Designing a minibinder against a bacterial Pleckstrin homology domain-containing protein

The target is a Pleckstrin homology domain-containing protein from Actinomycetota, possibly one domain of a longer chain.

Target sequence: MATLAVEGDELHLQLSTWEKIGAFHSDIRVPTDSVAAVDVATVPRSTVRGMRSPGTGLPGVVALGTWRYRGGPDFIAVYRNRPSVVVTLRNQPFTRLIVSVDDPDAVAAEIRRAIPSAAA

Starting binder sequence: QKYKSFKEFLKDMKDKGLDYKEDPEVLKELAQLFFSDEGNEALGTAFSKAAAAEKDIDDEDLHEVAAEYFKENYGISEEDFKIFIENLLKILDQ

Predicted structure:
Amino acid sequence: MATLAVEGDELHLQLSTWEKIGAFHSDIRVPTDSVAAVDVATVPRSTVRGMRSPGTGLPGVVALGTWRYRGGPDFIAVYRNRPSVVVTLRNQPFTRLIVSVDDPDAVAAEIRRAIPSAAA
Amino acid sequence: QKYKSFKEFLKDMKDKGLDYKEDPEVLKELAQLFFSDEGNEALGTAFSKAAAAEKDIDDEDLHEVAAEYFKENYGISEEDFKIFIENLLKILDQ
Repeated sequence: MATLAVEGDELHLQLSTWEKIGAFHSDIRVPTDSVAAVDVATVPRSTVRGMRSPGTGLPGVVALGTWRYRGGPDFIAVYRNRPSVVVTLRNQPFTRLIVSVDDPDAVAAEIRRAIPSAAA
Repeated sequence: QKYKSFKEFLKDMKDKGLDYKEDPEVLKELAQLFFSDEGNEALGTAFSKAAAAEKDIDDEDLHEVAAEYFKENYGISEEDFKIFIENLLKILDQ
């Protein structure tokens, strides 16, 4: 399962081997100052927009890869029964990262602390 | 894309003298087909178990399920499948 962690001045989305293959994408690193907002989604499927290209999408099971739409794209790594963190970005190749994690409130708090203006 | 199945893709590449083991662009298209509509039945079961269990379907378990699916449906040997995945990871990790 993927992880989101703050590493210095970057947010690192780490993918397992088969998550990289299923998403057709490597790990994602973005500057922490590119983060515009962080939210927790308890029903993460409601956050999914657009059409998958490329990646794996099995309704009710997994959404993994790139979702493209007019305001996108989003990178998604969501497993059906898991709450997710939604990270909104500015000036990055992806508009949002939507990631299932074990402790979404703790992960969201860690990311929020790394946002220079929001941390105040 | 242009191809709707592995069989159709592999036949066209073979007719053109291209080999997925040696050409990174062929590898990328093959990987996209691997995780599109055609390839998902056995992988869907493995991903569903991982998503439900929070846990122990690791990369080796997923590899075994995928390898058996491609052997049964496309006649790709386990050795060739391993080479395919290793080469795909090299491209993805760049």

The structures described here, and every gain, loss or neutral result, are computed estimates and not laboratory measurements.

The first step made a single substitution, L62E, in the binder's helix 5. Leu62 packed against the target's Trp18. The variant scored far below the starting design in predicted binding, so Leu62 stayed. The model did not settle on a placement for the variant, so there are no new contacts to describe. A likely reason is that Glu puts a negative charge where a greasy side chain had met a large aromatic ring.

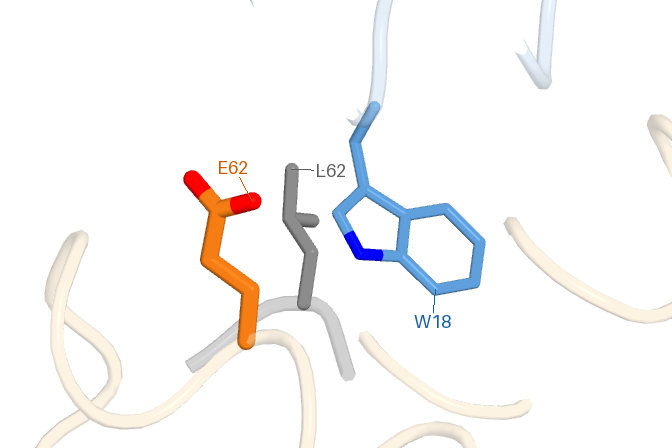
Close-up of L62E, the variant laid onto the earlier design's pose, with the old side chain gray, the new one orange and the target's Trp18 blue. Dashes in these pictures mark polar contacts in a single prediction; a bond that most other predictions lack is treated as absent in the text.

The next step was F35Q, in helix 3. Phe35 had packed on the target's Ile21 and Gly22. The substitution is predicted to improve binding, and Gln35 became part of the working design. In the new model Gln35 lies against the target's Phe24 and Pro54 instead, while the binder's Asn40 gains a side-chain hydrogen bond to the backbone of the target's Gly57. Perhaps a polar side chain is better suited than Phe to a spot that is only partly buried, though the contacts alone do not prove it.

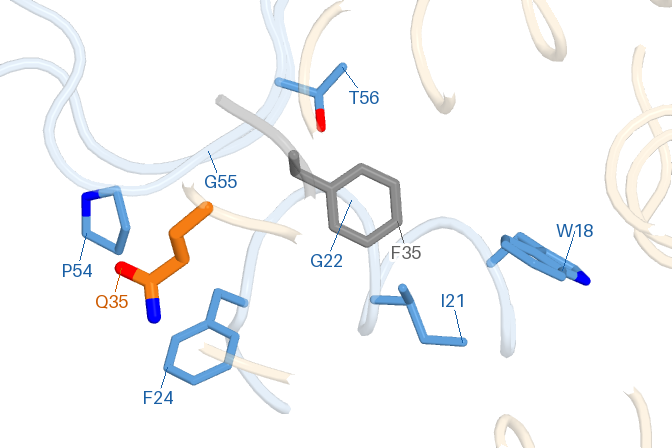
Close-up of F35Q, with the target's Trp18, Ile21, Gly22, Phe24, Pro54, Gly55 and Thr56 drawn.

Four substitutions were then made together: N40T + L43I + F47L in helix 4 and L62M in helix 5. In the working design, Asn40 packed on the target's Thr56 and bonded to the Gly57 backbone; Leu43 packed on Trp18 and Ile21; Phe47 covered Val62, Leu64 and Tyr79; and Leu62 sat on Trp18. Predicted binding was reduced, and all four were dropped. Thr40 kept Thr56 but not the hydrogen bond, and Leu47 moved to Trp18, leaving its three former partners. Ile43 and Met62 kept their neighbors. Contacts from the binder's Ala51 backbone to Arg80, from Asp56 to Arg82 and from Asp59 to Ser16 also disappeared. The smaller, non-aromatic Leu47 may have covered the target's strands less well, but the step cannot separate the four effects.

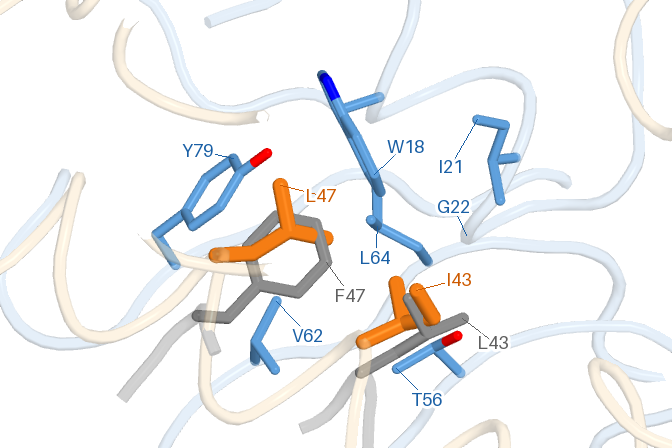
Close-up of F47L and L43I, with the target's Trp18, Ile21, Gly22, Thr56, Val62, Leu64 and Tyr79 drawn.

L88M came next, in helix 6, where Leu88 packed on the target's Ile21. Predicted binding was essentially unchanged, and the working design kept Leu88. Met88 leaned on the target's Phe24 rather than Ile21, and the hydrogen bond from the binder's Ala51 backbone to Arg80 was lost. Leu and Met are both hydrophobic and similar in size, which probably explains the small effect.

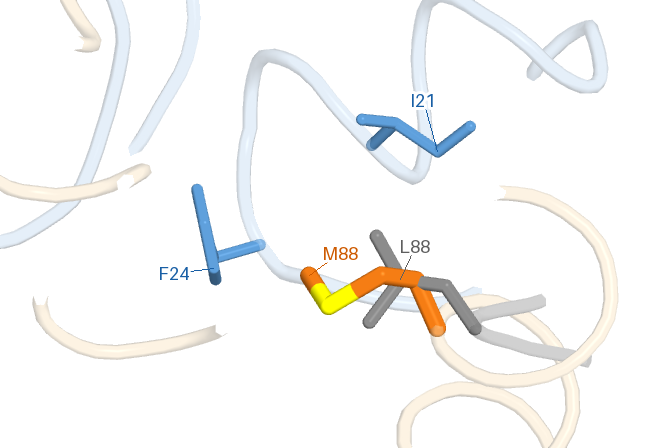
Close-up of L88M, with the target's Ile21 and Phe24 drawn.

The following step combined N40Y + G44H in helix 4 with L89Y + L92D in helix 6. Asn40 held the target's Thr56 and the Gly57 backbone, Gly44 only grazed Thr56 and Leu58, Leu89 packed on Thr17 and Lys20, and Leu92 packed on Lys20, Ile21 and Phe24. The combination scores far below the working design, and none of it was kept. With no dependable placement for the variant, its contacts are unknown. One plausible cost is the charge that Asp92 would bring close to the hydrophobic Ile21 and Phe24, but any of the four could be responsible.

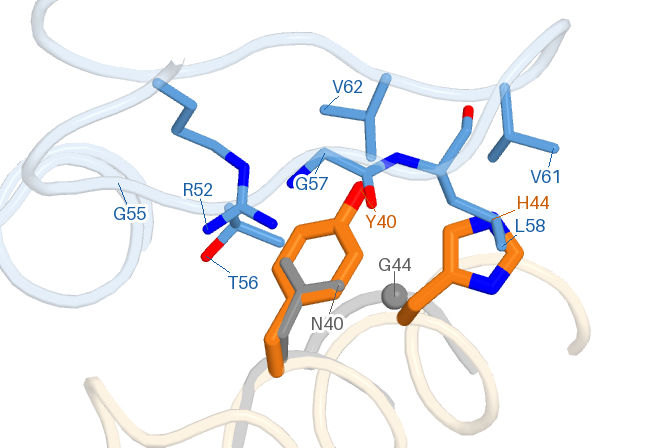
Close-up of N40Y and G44H, the variant laid onto the earlier design's pose, with the target's Arg52, Gly55, Thr56, Gly57, Leu58, Val61 and Val62 drawn.

Another set of four followed: L43M + G44Y in helix 4, D59R in helix 5 and L89Y in helix 6. Leu43, Gly44 and Leu89 had the contacts already described. Asp59 was the busiest of the group, with side-chain hydrogen bonds to the target's Ser16 and Thr17 and to the backbone of Thr17 and Trp18, plus packing on all three residues. This set is predicted to impair binding severely, and it was discarded. Again the model offered no reliable position for the variant. Reversing the charge at 59, amid so many polar contacts, may well have hurt, although the other three changes prevent a firm assignment.

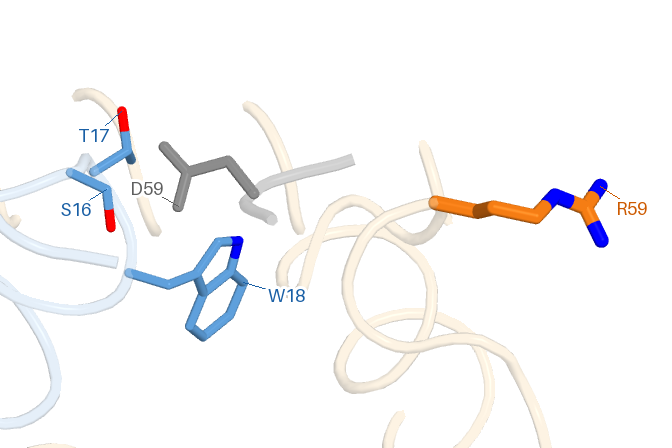
Close-up of D59R, the variant laid onto the earlier design's pose, with the target's Ser16, Thr17 and Trp18 drawn.

D59L then changed that same helix 5 position alone. The substitution replaced the hydrogen-bonding Asp just described with a hydrophobic side chain. Predicted binding was reduced, plainly though not drastically, and Asp59 was retained. Leu59 made only light contact with the target's Met1, Ser16 and Trp18. The probable reason is simple: a Leu side chain cannot form the hydrogen bonds that Asp made with Ser16, Thr17 and the nearby backbone.

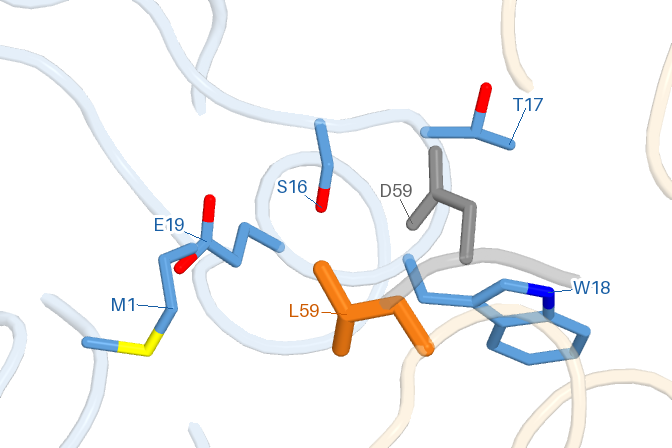
Close-up of D59L, with the target's Met1, Ser16, Thr17, Trp18 and Glu19 drawn.

The next combination was L43A in helix 4, D56N in a loop, and L62A + H63D in helix 5. Leu43 packed on the target's Trp18 and Ile21, and both Leu62 and His63 packed on Trp18. Asp56 formed a salt bridge with the target's Arg82 but also lay near the like-charged Asp102. The variant scores far below the working design, which therefore stayed as it was. No trustworthy pose emerged. Cutting two Leu side chains back to Ala removes hydrophobic surface near Trp18, a likely contributor, but the shares of the four substitutions are unresolved.

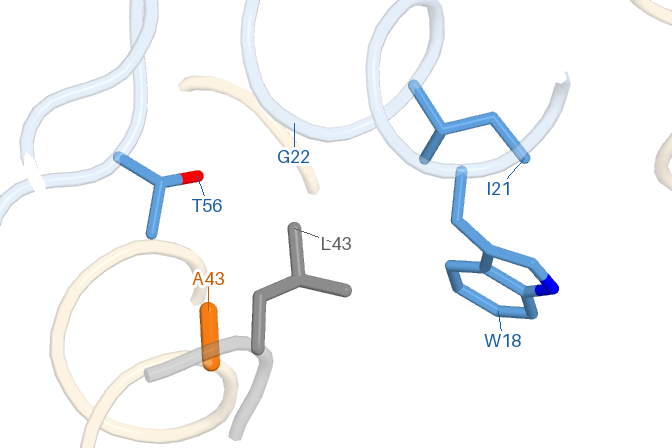
Close-up of L43A, the variant laid onto the earlier design's pose, with the target's Trp18, Ile21, Gly22 and Thr56 drawn.

L92T was tested alone, in helix 6. Leu92 packed on the target's Lys20, Ile21 and Phe24. The substitution is predicted to impair binding, and Leu92 remained. Thr92 kept only Phe24. Elsewhere, the binder's Gln35 gained a hydrogen bond to the Gly55 backbone and Phe47 reached Trp18, while Ile57 lost Tyr79. The shorter, more polar Thr probably gives up hydrophobic contact that the gains do not repay.

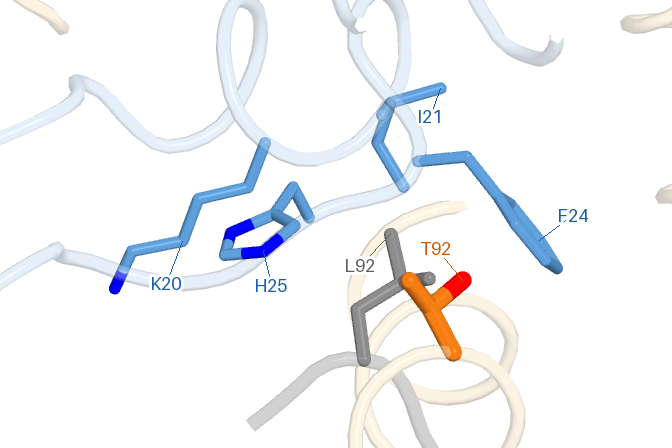
Close-up of L92T, with the target's Lys20, Ile21, Phe24 and His25 drawn.

The step after that was H63F, in helix 5, where His63 packed on the target's Trp18. Predicted binding was reduced sharply, and His63 stayed. The variant had no well-defined pose. The known contacts do not explain this result, since a Phe ring might have been expected to suit a Trp neighbor.

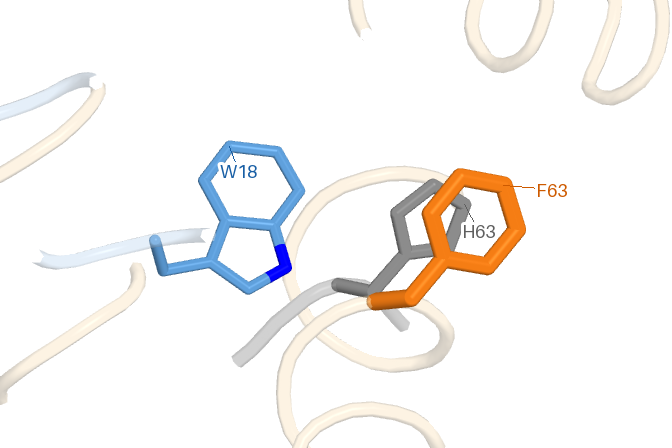
Close-up of H63F, with the target's Trp18 drawn.

I57F changed a loop residue. Ile57 packed on the target's Tyr79 and shared a backbone-to-backbone hydrogen bond with Met1. Predicted binding was level with that of the working design, so Ile57 was kept. Phe57 preserved both contacts and added packing on Met1. Around it, Phe47 exchanged Val62 for Trp18 and Glu19, the Ala51 backbone bonded to Arg82 instead of Arg80, and Asp56 lost its salt bridge with Arg82. The extra hydrophobic contact may have been offset by these losses.

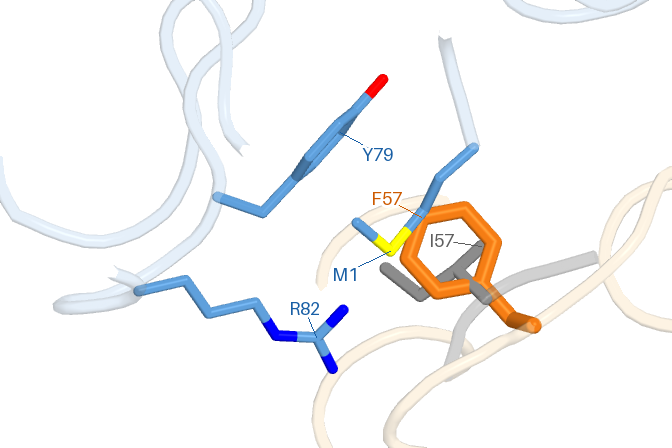
Close-up of I57F, with the target's Met1, Tyr79 and Arg82 drawn.

Two helix 3 substitutions came together next, A31G + Q35F. Ala31 packed on the target's Phe24, and Gln35 on Phe24 and Pro54. The pair scores below the working design, and neither was adopted. Gly31 had no steady contact with the target, Phe35 kept Phe24 but not Pro54, and Asn40 lost its bond to the Gly57 backbone. The result agrees with the earlier gain from Gln35, but the loss of the small Ala side chain could also have contributed.

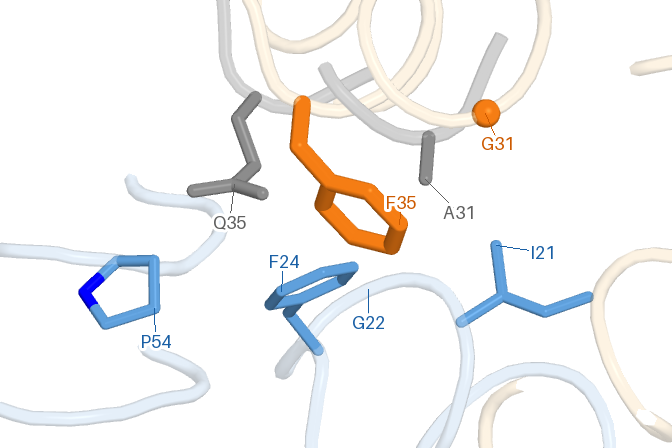
Close-up of Q35F and A31G, with the target's Ile21, Gly22, Phe24 and Pro54 drawn.

L43I, part of an earlier group, was now made alone in helix 4. Leu43 packed on the target's Trp18 and Ile21. Predicted binding is improved, and Ile43 entered the working design. The contacts do not account for it: Ile43 touched only Ile21, Asn40 lost its bond to the Gly57 backbone, and Phe47 lost Tyr79. The binder's Asp56 did move out of range of the like-charged Asp102, but whether that matters is unclear.

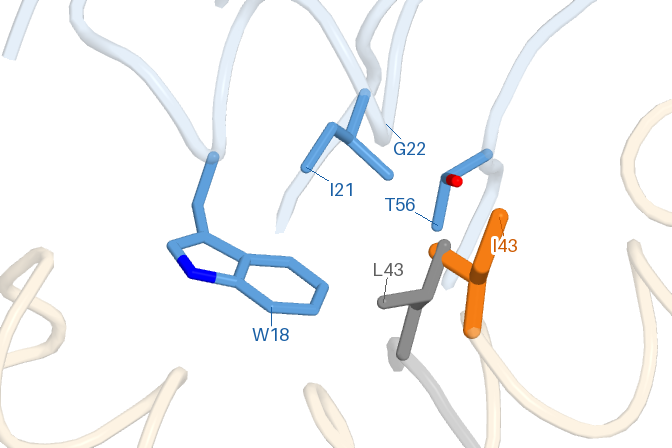
Close-up of L43I, with the target's Trp18, Ile21, Gly22 and Thr56 drawn.

The next step paired A31L in helix 3 with F47Y in helix 4. Ala31 only brushed the target's Phe24, while Phe47 packed on Gly22, Val62 and Leu64. The pair is predicted to improve binding, and both substitutions were carried forward. Leu31 still made only slight contact with Phe24. Tyr47 held Val62 and Leu64, and its side chain formed a hydrogen bond to the Trp18 backbone. Tyr may help by keeping an aromatic ring while adding a polar group, but the two changes were not tested apart.

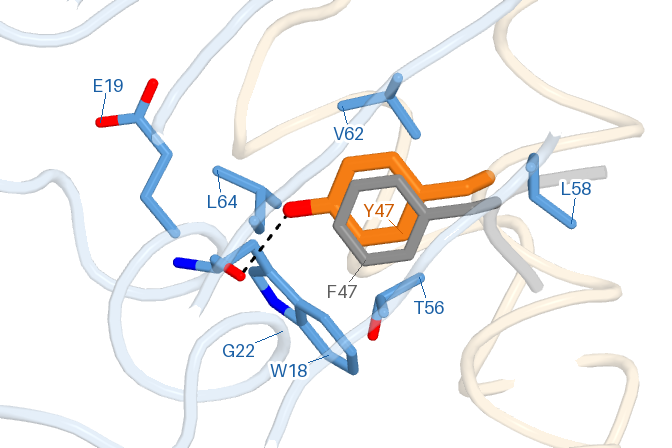
Close-up of F47Y, with the target's Trp18, Glu19, Gly22, Thr56, Leu58, Val62 and Leu64 drawn.

H63N returned to helix 5, where His63 still packed on the target's Trp18. The variant scores far below the working design, and His63 was kept. Asn63 formed a hydrogen bond to Trp18 but no longer packed on it. Loss of the aromatic ring's packing is a possible reason, though it would not explain the failure of Phe at this position.

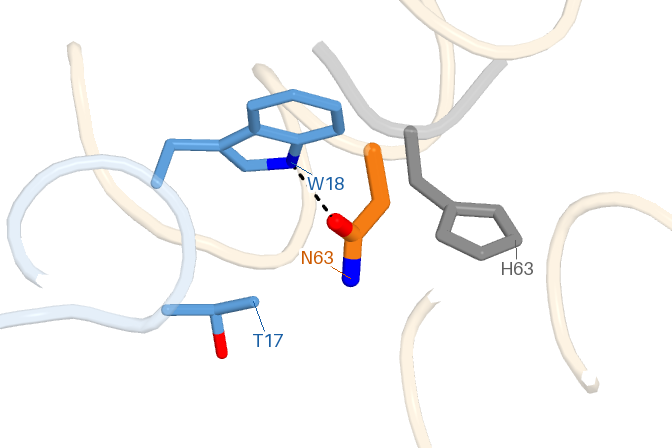
Close-up of H63N, with the target's Thr17 and Trp18 drawn.

Four substitutions were then joined: A51I in helix 4, I57L in the loop, and I83V + L89E in helix 6. Ala51 barely met the target's Val61 and Arg80, Ile57 packed on Tyr79, Ile83 had no steady contact, and Leu89 packed on Thr17 and Lys20. Predicted binding is improved, and all four joined the working design. Ile51 packed on Val61, Tyr79 and Arg80; Leu57 packed on Met1, Tyr79 and Arg82; and Val83 remained without steady contact. Glu89 kept its packing while adding a hydrogen bond to Thr17 and a salt bridge with Lys20. Asn40 again bonded to the Gly57 backbone, whereas Tyr47 lost its bond to the Trp18 backbone and Asp56 its salt bridge with Arg82. Opposite charges at Glu89 and Lys20 offer a reasonable partial explanation, but the gain belongs to the group.

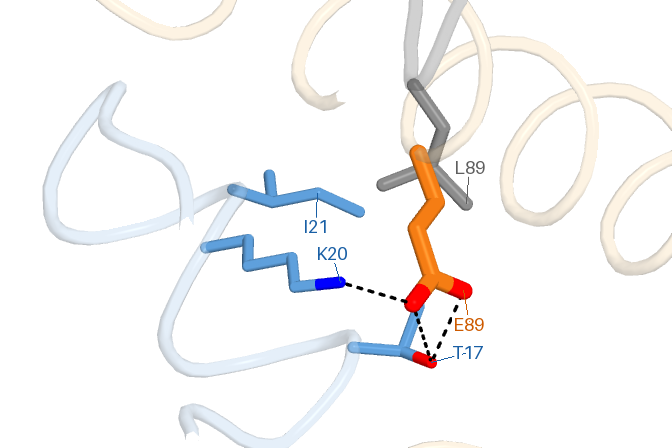
Close-up of L89E, with the target's Thr17, Lys20 and Ile21 drawn.

The following set was N40Q + Y47I in helix 4, D56E in the loop and D59E in helix 5. Asn40 contacted the target's Thr56 and the Gly57 backbone; Tyr47 packed on Val62, Leu64 and Tyr79; Asp56 lightly touched Met1 and Arg82; and Asp59 held its network around Ser16, Thr17 and Trp18. Predicted binding fell far below that of the working design, and the set was rejected. Gln40 bonded to Arg52 and the Gly55 backbone instead, Ile47 lost Leu64, and Glu56 only touched Met1. Glu59 kept its bonds to Thr17 but lost those to Ser16 and the Trp18 backbone, along with its packing on Trp18. Glu has the same charge as Asp but is longer, which may have disturbed a close fit; the other changes leave this uncertain.

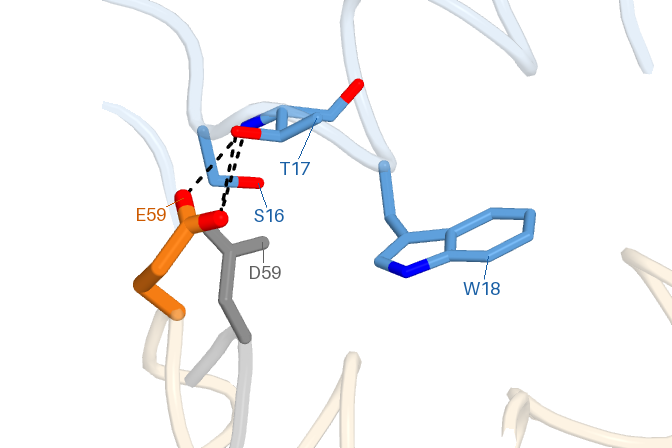
Close-up of D59E, with the target's Ser16, Thr17 and Trp18 drawn.

I51L in helix 4 was next combined with L92A in helix 6. Ile51 packed on the target's Val61, Tyr79 and Arg80, and Leu92 on Lys20, Ile21 and Phe24. The pair is predicted to impair binding badly, and the working design kept Ile51 and Leu92. Leu51 made only faint contact with Val61, Arg80 and Arg82, and Ala92 reached only Lys20. Asn40 found new hydrogen bonds to Arg52 and the Gly55 backbone, but Glu89 lost its packing on Lys20. Reduced hydrophobic contact at both positions is a likely cause, with no way to divide the blame.

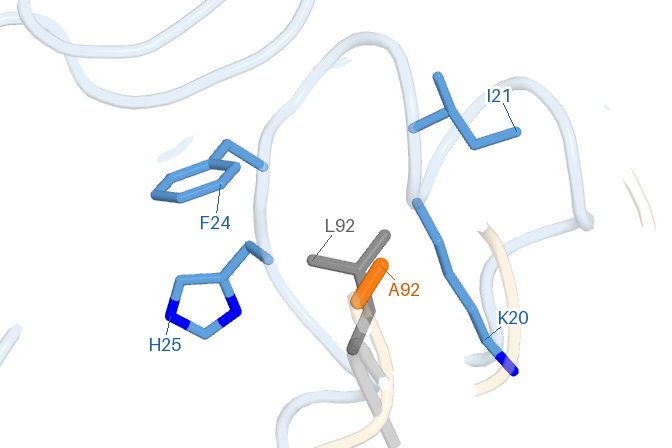
Close-up of L92A, with the target's Lys20, Ile21, Phe24 and His25 drawn.

The best design overall is therefore the one that took in A51I + I57L + I83V + L89E, on top of F35Q, L43I and A31L + F47Y. Its predicted binding is far better than that of the starting design.

Final binder sequence: QKYKSFKEFLKDMKDKGLDYKEDPEVLKELLQLFQSDEGNEAIGTAYSKAIAAEKDLDDEDLHEVAAEYFKENYGISEEDFKVFIENLEKILDQ

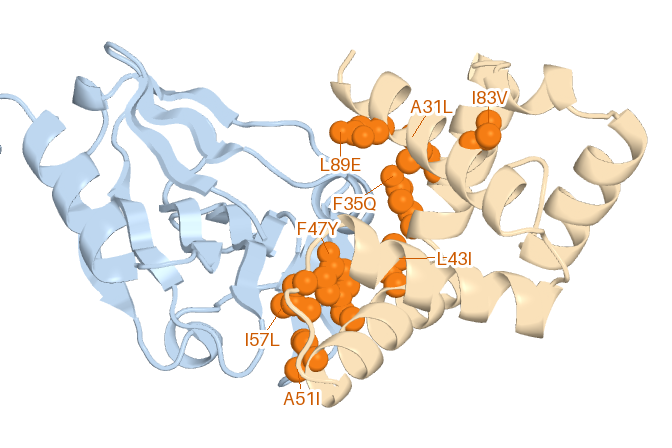
The whole final complex, with the target pale blue, the binder pale orange and the side chains that differ from the start shown as orange spheres.

For this target, the predictions favor a binder that surrounds Trp18 with hydrophobic side chains and places a few polar ones precisely at the edges. Binder position 62 should stay Leu: Glu alone was very harmful, and groups containing Met or Ala also lost. His63 is best left alone, since Phe and Asn each failed badly, for reasons the contacts do not settle. Asp59 suits the polar surroundings of Ser16, Thr17 and the Trp18 backbone; Leu was worse alone, and groups with Arg or Glu fared very poorly.

Beside Ile21 and Phe24, position 92 calls for Leu. Thr weakened predicted binding by itself, and sets containing Ala or Asp did much worse. Glu89 is a promising partner for Lys20 and Thr17, though its benefit was seen only within a group. Gln is favored over Phe at 35, and Ile over Leu at 43. Position 88 tolerated Met in place of Leu.

Against the strand residues Val62 and Leu64, and nearby Tyr79, an aromatic side chain at 47 looks preferable: Tyr appeared in a winning pair, while Leu and Ile appeared in losing groups. Ile51 and Leu57 extend this hydrophobic contact in the best design, but neither was tested alone. Asn40 is a sensible residue to keep for its contacts with Thr56 and the Gly57 backbone, as every group that replaced it lost. The main things to avoid are charge facing Trp18, trimmed hydrophobic side chains around Ile21 and Phe24, and the loss of Asp59's hydrogen bonds. A new hydrogen bond should not be assumed to compensate for lost packing.